Shaping a nanobody against a Bacteroides DUF4248 protein

A phenylalanine sits in a loop just past a helix of the DUF4248 domain-containing protein from Bacteroides, offering a broad, greasy ring to a partner. Nearby, another helix presents a row of hydrophobic side chains and then an arginine. Together they formed the site for a nanobody, which a script altered in rounds, each starting from the best design so far, called the parent sequence. All structures and binding effects described here were computed, and none was measured.

Target sequence: MKQTDYEWMLFGCHPVSDVAMAYCSCEHATSSTRAFRKLVKLYPRLYEALCRYGYTERTTTLVPLQIAAIIREWGMPGEAFLEGQKRFKEEKY

Starting nanobody: QVQLQESGGGLVQAGGSLRLSCAASGNIFNLLIMGWYRQAPGKEREFVAAIFDDGRAYYADSVKGRFTISRDNAKNTVYLQMNSLKPEDTAVYYCASGTTNYWGQGTQVTVSS

Backbone model:
């Protein structure tokens, strides 16, 4: 049975560390989580959506609405993430 | 609460096509991601396809090029066009919302050789 590398993110709740590892190129989950928390603050629409759905600096598990907002803003991990996010950010801000 | 109702399943010969529909009703605010899972007898439920409200779609490798997911936001309905069906596509297909743990009751798809 084959799955895409990141389709697991499309449904359900997931640890912040798992989502952070998917998007951030750090060696350890702790470093990726720290980078992720800084990165989301650079995207005002995303950060507002996350907080509307209950995100705080103490959040350890992301709920489906938060994950959907992330994927909407950044696309699926492993796509042209950095290039797409850079162009997308420049067009919106 | 969201209610999901699947339809369009049935029996089809290998190489044939079917189109599944999933109508969403109830509290349909925040239907950002909709999609399909399937479960064959004796197997775990597996991801098939998902679509965002802006039309971006994602597929399992096993169905890429054969299945197409689409949605009509005005009708709150998601479609799965299944072409070039194979016996291994035989399963109960479940509609799912990415914003809830709710699933439809499923629709049977049977592909005969």
């Amino acid at each position: 049975m084959k799955q895409t590398d990141y389709e697991w993110m499309l449904f359900g709740c997931h640890p912040v560390s798992d989502v952070a590892m998917a998007y951030c190129s750090c060696e350890h989950a702790t470093s990726s989580t720290r980078a992720f928390r800084k990165l989301v603050k650079l995207y005002p629409r995303l950060y507002e959506a996350l907080c509307r759905y209950g995100y705080t600096e103490r959040t350890t598990t992301l709920v489906p609405l938060q994950i959907a907002a992330i994927i909407r803003e950044w696309g699926m991990p492993g796509e042209a993430f950095l290039e797409g996010q850079k162009r997308f950010k420049e067009e919106k801000y | 609460q969201v209610q999901l109702q699947e339809s369009g399943g049935g029996l089809v010969q290998a190489g044939g096509s079917l189109r599944l529909s999933c109508a969403a009703s109830g509290n349909i605010f925040n239907l950002l991601i909709m999609g399909w899972y399937r479960q064959a007898p004796g197997k775990e439920r597996e991801f098939v396809a998902a679509i965002f409200d802006d039309g971006r779609a994602y597929y399992a490798d096993s169905v890429k090029g054969r299945f197409t997911i689409s949605r009509d936001n005005a009708k709150n309905t998601v479609y799965l066009q299944m072409n070039s069906l194979k016996p291994e596509d035989t399963a109960v297909y479940y509609c799912a919302s990415g914003t809830t743990n709710y699933w439809g009751q499923g629709t049977q798809v049977t592909v005969s050789s």

In the starting model, that phenylalanine, the target's F11, lay against the nanobody's Y37, F47, A50 and A96. The first binding loop, CDR1, rested on target L65 and A68, while D53 in CDR2 formed a salt bridge with the arginine, R72.

Round 1 combined L32I in CDR1, F52L in CDR2 and G98S in CDR3, and was predicted to boost binding. I32 kept the contact with target A68 and added R72, while the smaller L52 held target I71 but gave up L10 and R72. Where glycine had only grazed the surface, S98 formed a backbone-to-backbone hydrogen bond with target L65. The binder's N30 also gained a hydrogen bond to target Y53. These gains plausibly outweighed the lost ring, and all three substitutions entered the parent sequence.

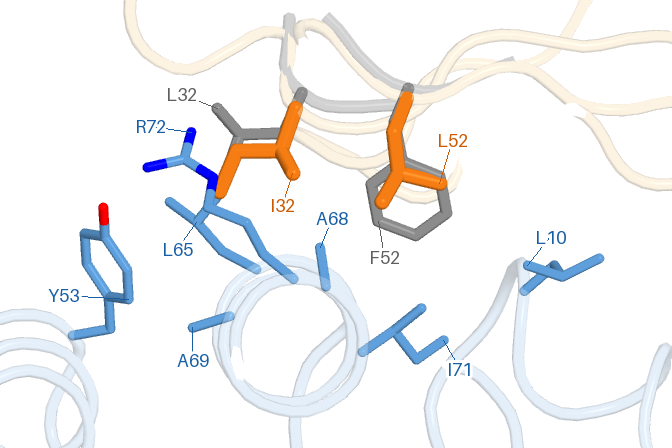
L32I and F52L near target L10, A68, I71 and R72, with old side chains in gray, new ones in orange and target residues in blue. The close-ups each come from a single predicted structure, whose polar contacts are dashed; the text follows the consensus of the predictions, so the two can differ.

Round 2 tried I32L, I33F and A50G, and the design was predicted to bind far worse. It could not be placed reliably on the target. In the parent sequence, I33 and A50 both touched target F11, so adding a ring at one position and removing a methyl group at the other may have spoiled the fit around it.

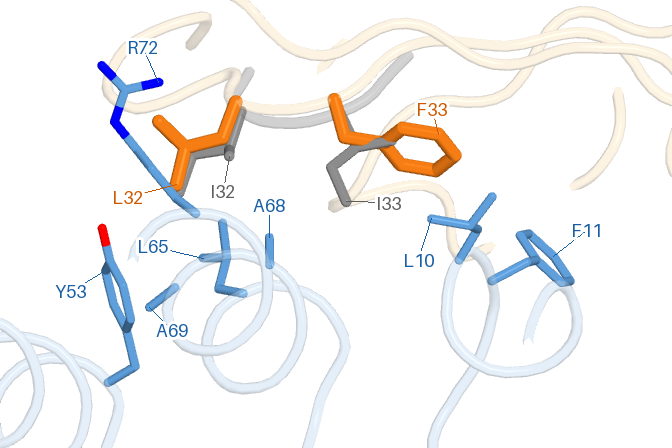
I32L and I33F beside target F11, A68 and R72.

With S98I and N101E in round 3, the modelled interaction got weaker. Both CDR3 residues found contacts, I98 with target L10 and F11 and E101 with F11 and P64. However, the hydrogen bonds to target L65 and Y53 disappeared, and the binder's Y37 and A96 came away from F11. The new packing seems to have displaced a better arrangement.

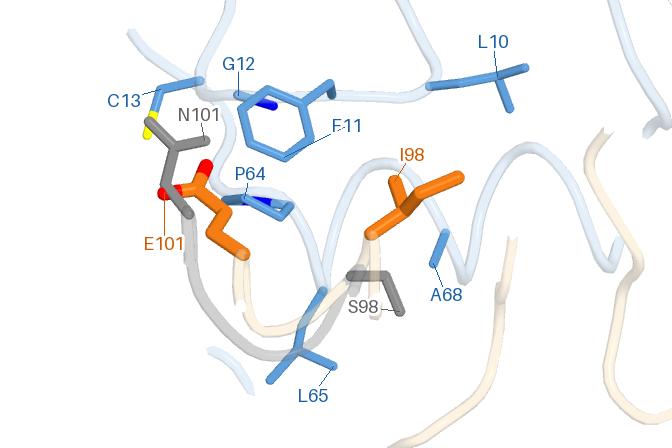
S98I and N101E with target L10, F11, P64 and L65.

Round 4 brought Y58F, A96G and N101D, a set predicted to be harmful. F58 touched target Q3 and M76 just as the tyrosine had, but G96 scarcely reached F11, and D101 lost a faint contact with target G12 and P64. Thinner packing on F11 is a reasonable explanation, although the binder's W103 did gain contact with that ring.

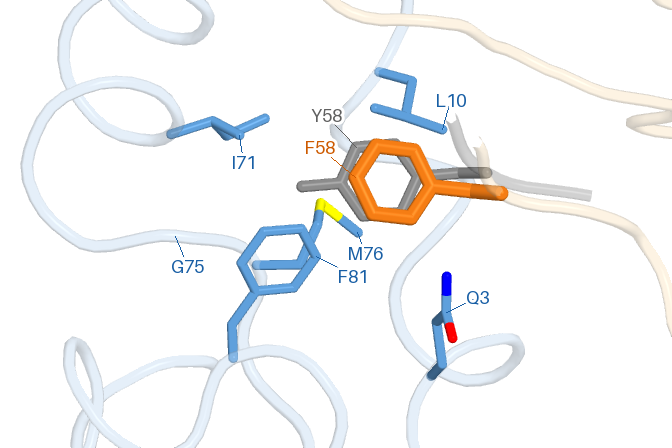
Y58F among target Q3, I71 and M76.

In round 5, L52G, R56K and T100E were predicted to diminish binding greatly, and no dependable bound structure emerged. Previously, L52 had covered target I71, R56 had hydrogen-bonded to the backbone of target R72, and T100 had hardly taken part. Glycine has no side chain to bury against I71, which may account for some of the loss.

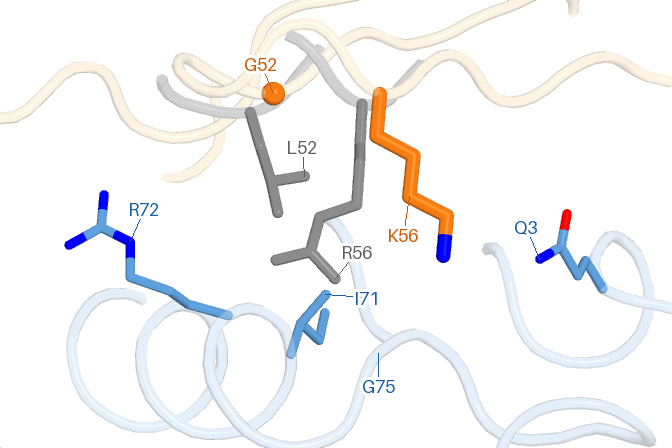
R56K and L52G near target I71 and R72.

The round 6 variant, carrying I32N, R56F and Y58R, was far inferior by the score. Its placement was uncertain, leaving only the old contacts as clues. A polar amide replaced the isoleucine on target A68 and R72, a charged group replaced the ring on target M76, and a phenylalanine side chain could not donate R56's hydrogen bond. Any of these could have mattered.

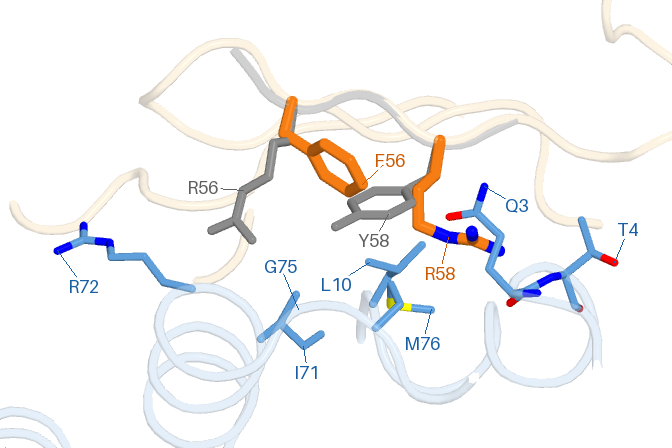
Y58R and R56F, with the variant laid onto the parent's pose, near target Q3, R72 and M76.

Round 7 introduced N30Y, I32E and A50F, and the modelled interaction became much weaker, with no trustworthy pose. A50 had fitted against target L10 and F11, where a phenyl ring may have lacked room. Glutamate also brought a charge to a position facing the nonpolar target A68, and tyrosine replaced the asparagine bonded to target Y53.

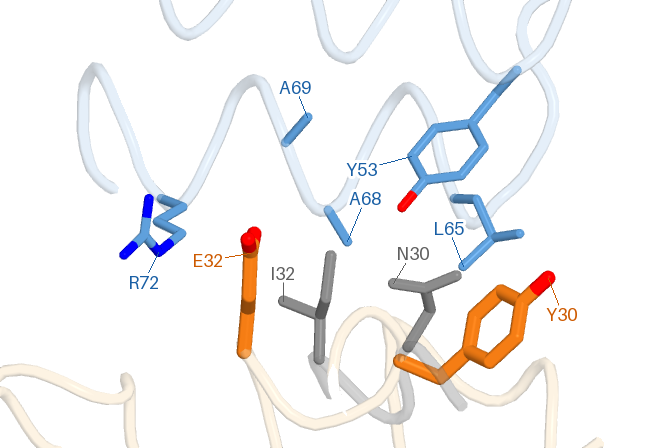
I32E and N30Y beside target Y53, L65, A68 and R72.

Round 8 paired N30D with T99S, and the result was predicted to bind better. D30 kept the asparagine's hydrogen bond to target Y53 and its packing against Y53 and L65, while S99, like threonine, only brushed L65. A carboxylate can be a stronger hydrogen-bond acceptor than an amide, but the unchanged contacts did not explain the gain. Both substitutions were carried forward.

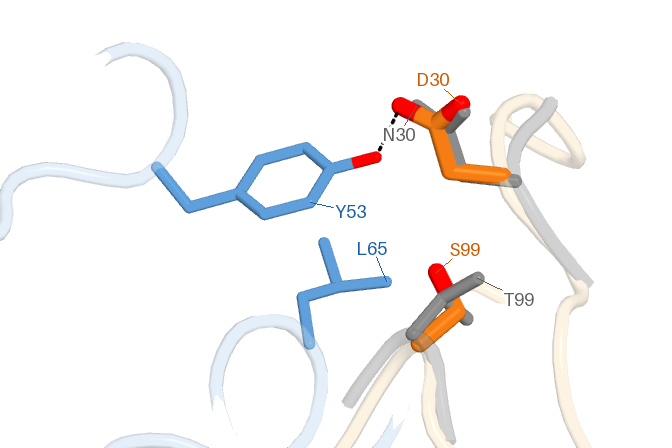
N30D and T99S with target Y53 and L65.

L52K, Y59S and S98F, tested in round 9, were predicted to be very harmful. No convincing complex was found. L52 had been lying against target I71 and R72, so lysine would put a positive charge beside a hydrophobic residue and another positive charge. A bulky F98 may also have disturbed the backbone bond to target L65, whereas Y59 had been peripheral.

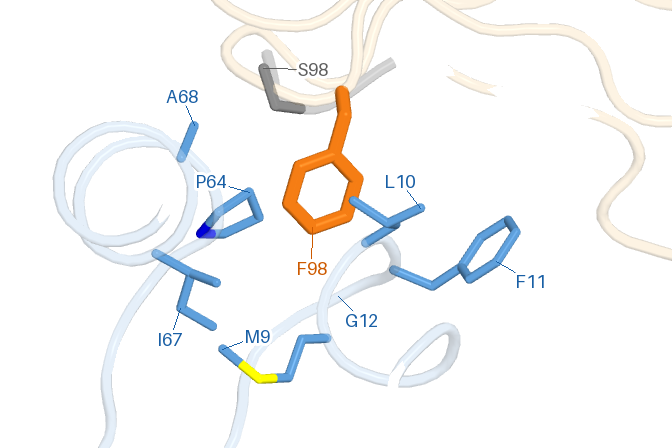
S98F near target L10, F11 and P64.

Round 10 made the substitutions D30N, I32F, S98F and S99T, and proved inferior by the score. F32 traded target R72 for L65, and N30 made no hydrogen bond to target Y53. F98 settled on target L10 and F11 without the backbone bond to L65, while the binder's I33 and Y37 lost F11. The echo of round 3 suggests that large residues at position 98 compete with their neighbours, though this variant also undid round 8.

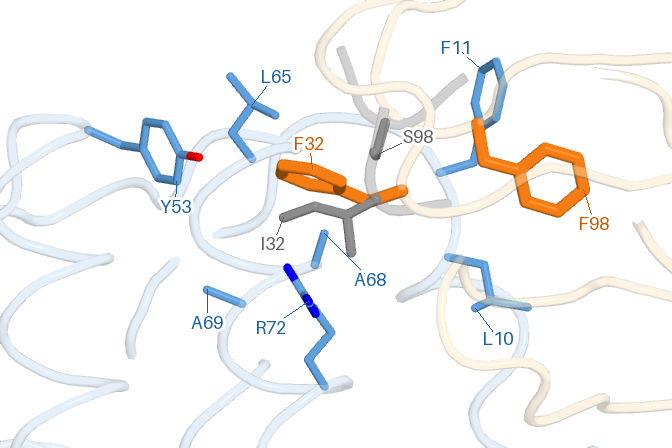
I32F and S98F among target L10, F11, L65 and A68.

Round 11 tested I33M, A50H and S99D, which were predicted to diminish binding sharply. M33 and H50 both touched target L10, but neither retained F11, and the binder's Y58 lost a hydrogen bond it had by then formed with target E79. D99 stayed at the margin. Poorer coverage of F11 again looked like a possible cause.

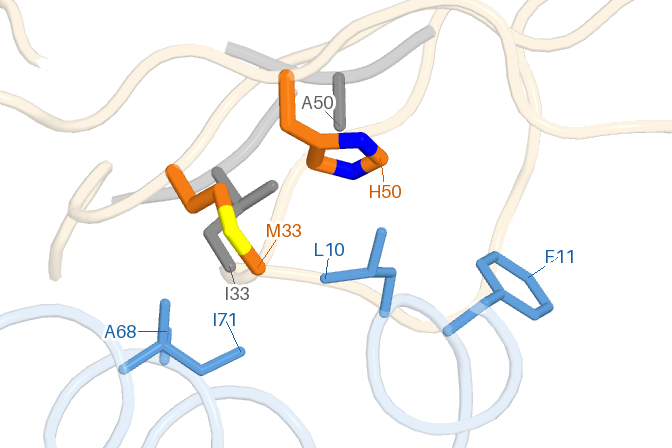
I33M and A50H beside target L10, F11 and A68.

In round 12, D54T and N101P were predicted to be harmless, leaving the design about level. T54 gained packing against target R72, but the binder's R56 lost its bond to that residue's backbone, perhaps an even trade. P101 gave up only glancing contacts with target G12 and C13. The parent sequence stayed as it was.

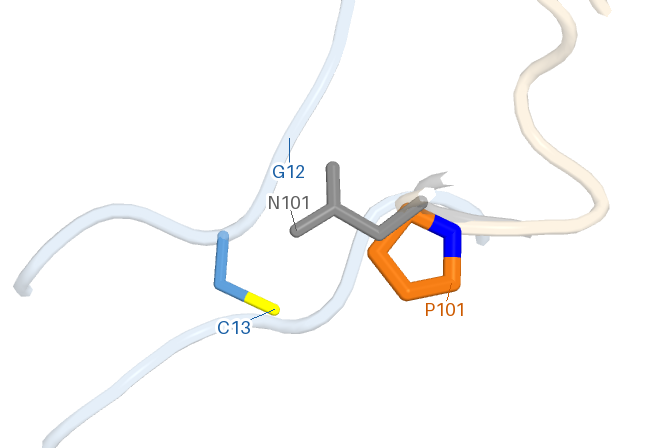
N101P next to target G12 and C13.

Round 13 combined I28T, I33L, D53E and D54T, and the modelled interaction got stronger. L33 kept target F11 and exchanged A68 for L10, while the neighbouring I32 added target Y53, L65 and A69. E53 preserved the salt bridge to target R72 and also leaned against it, though R56 lost its bond to the R72 backbone. T28 made no lasting contact and T54 very little. A snugger CDR1 may explain the gain, but no substitution was tested alone, and all four were kept.

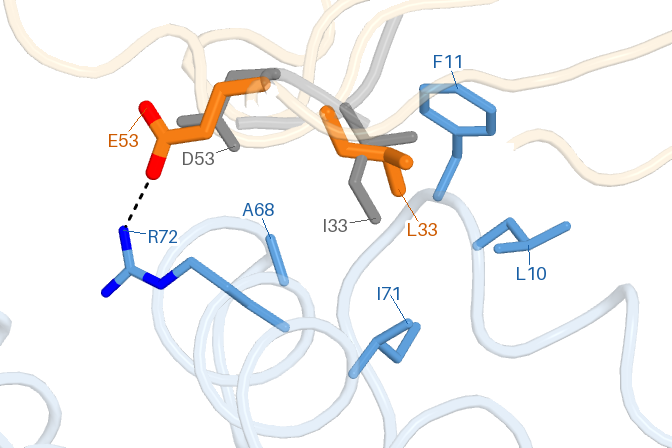
I33L and D53E with target L10, F11, A68 and R72.

E53D and Y59P followed in round 14, giving a design superior by the score. The restored aspartate kept the salt bridge with target R72, and the binder's T54 took over the packing against it. P59, like the tyrosine, only skimmed target E7. Proline restricts the backbone and might have steadied the end of CDR2, but the contacts offered no clear reason. This became the parent sequence.

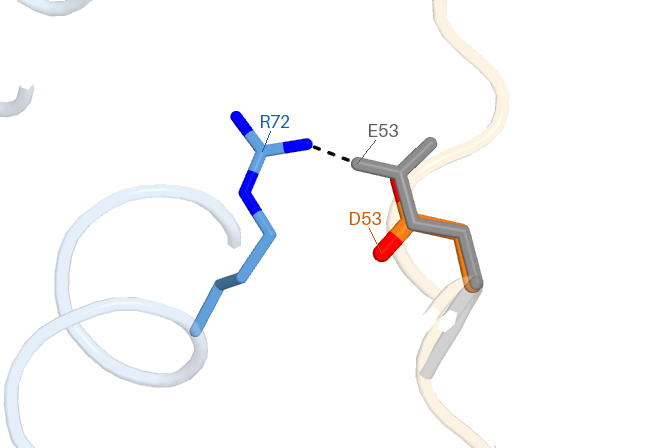
E53D beside target R72.

Round 15 applied L52N and Y58K, and the nanobody was predicted to bind much worse, with no credible placement. L52 had rested on target I71 and R72, while Y58 had spread across target Q3, I71, M76 and E79 and hydrogen-bonded to E79. An amide and a flexible, charged chain probably made poor cover for the hydrophobic middle of this patch.

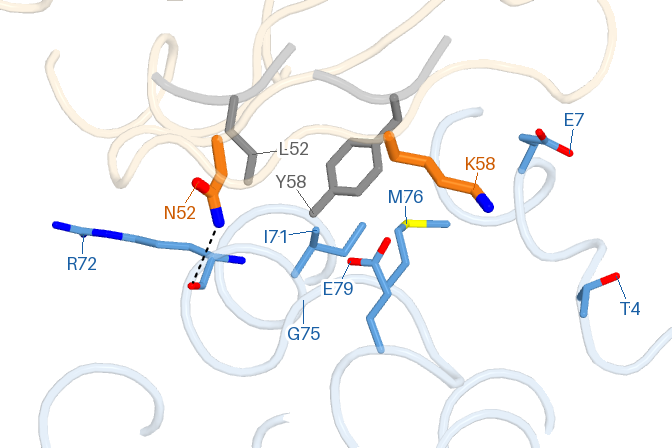
Y58K and L52N near target I71, R72, M76 and E79.

Round 16 tried Y58Q and N101A, which were predicted to be severely harmful. The bound arrangement was again unresolved. Since N101 had only lightly touched target G12, C13 and P64, the loss of Y58 was the likelier cause: glutamine can form hydrogen bonds but lacks the tyrosine's broad ring.

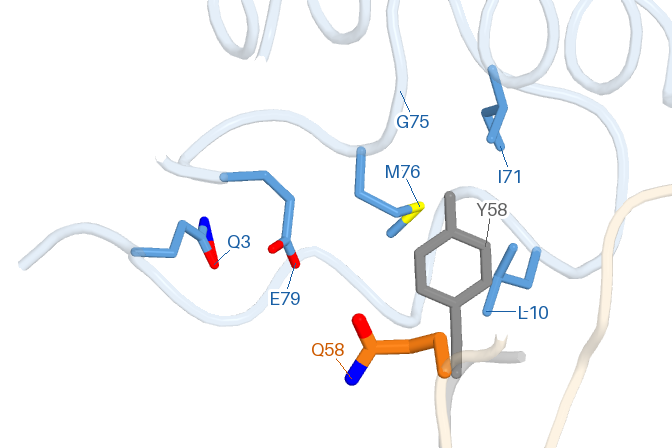
Y58Q among target Q3, I71, M76 and E79.

The best design overall came from round 14 and differed from the start by I28T, N30D, L32I, I33L, F52L, D54T, Y59P, G98S and T99S. It was predicted to bind far better than the starting nanobody, with moderate confidence in the modelled interface.

Final nanobody: QVQLQESGGGLVQAGGSLRLSCAASGNTFDLILMGWYRQAPGKEREFVAAILDTGRAYPADSVKGRFTISRDNAKNTVYLQMNSLKPEDTAVYYCASSSTNYWGQGTQVTVSS

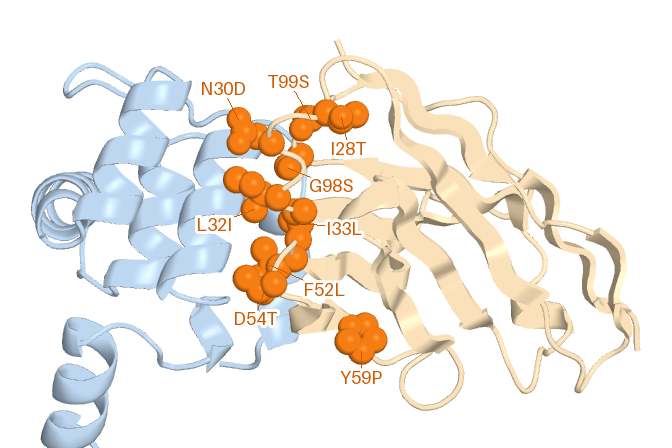
The whole final complex, with the target in pale blue, the binder in pale orange and side chains that differ from the start as orange spheres.

For this target, the predictions favor a close hydrophobic fit around its L10 and F11, supplied by the binder's L33, Y37 and F47 and by small alanines at 50 and 96. Along the target helix from L65 to R72, they favor medium aliphatic side chains, as in I32 and L52, and a serine at 98 whose backbone can bond to L65. Polar partners complete the binder's side of the interface: D30 for target Y53, an acid at 53 for target R72, and R56 and Y58 for target E79, with the tyrosine ring also covering I71 and M76.

Because substitutions always came in groups, the warnings are inferences. The predictions disfavored designs with bulky residues at binder position 98, polar or charged residues at 32 or 52, glycine at 50, 52 or 96, a ring at 50, or any of the replacements tried for Y58.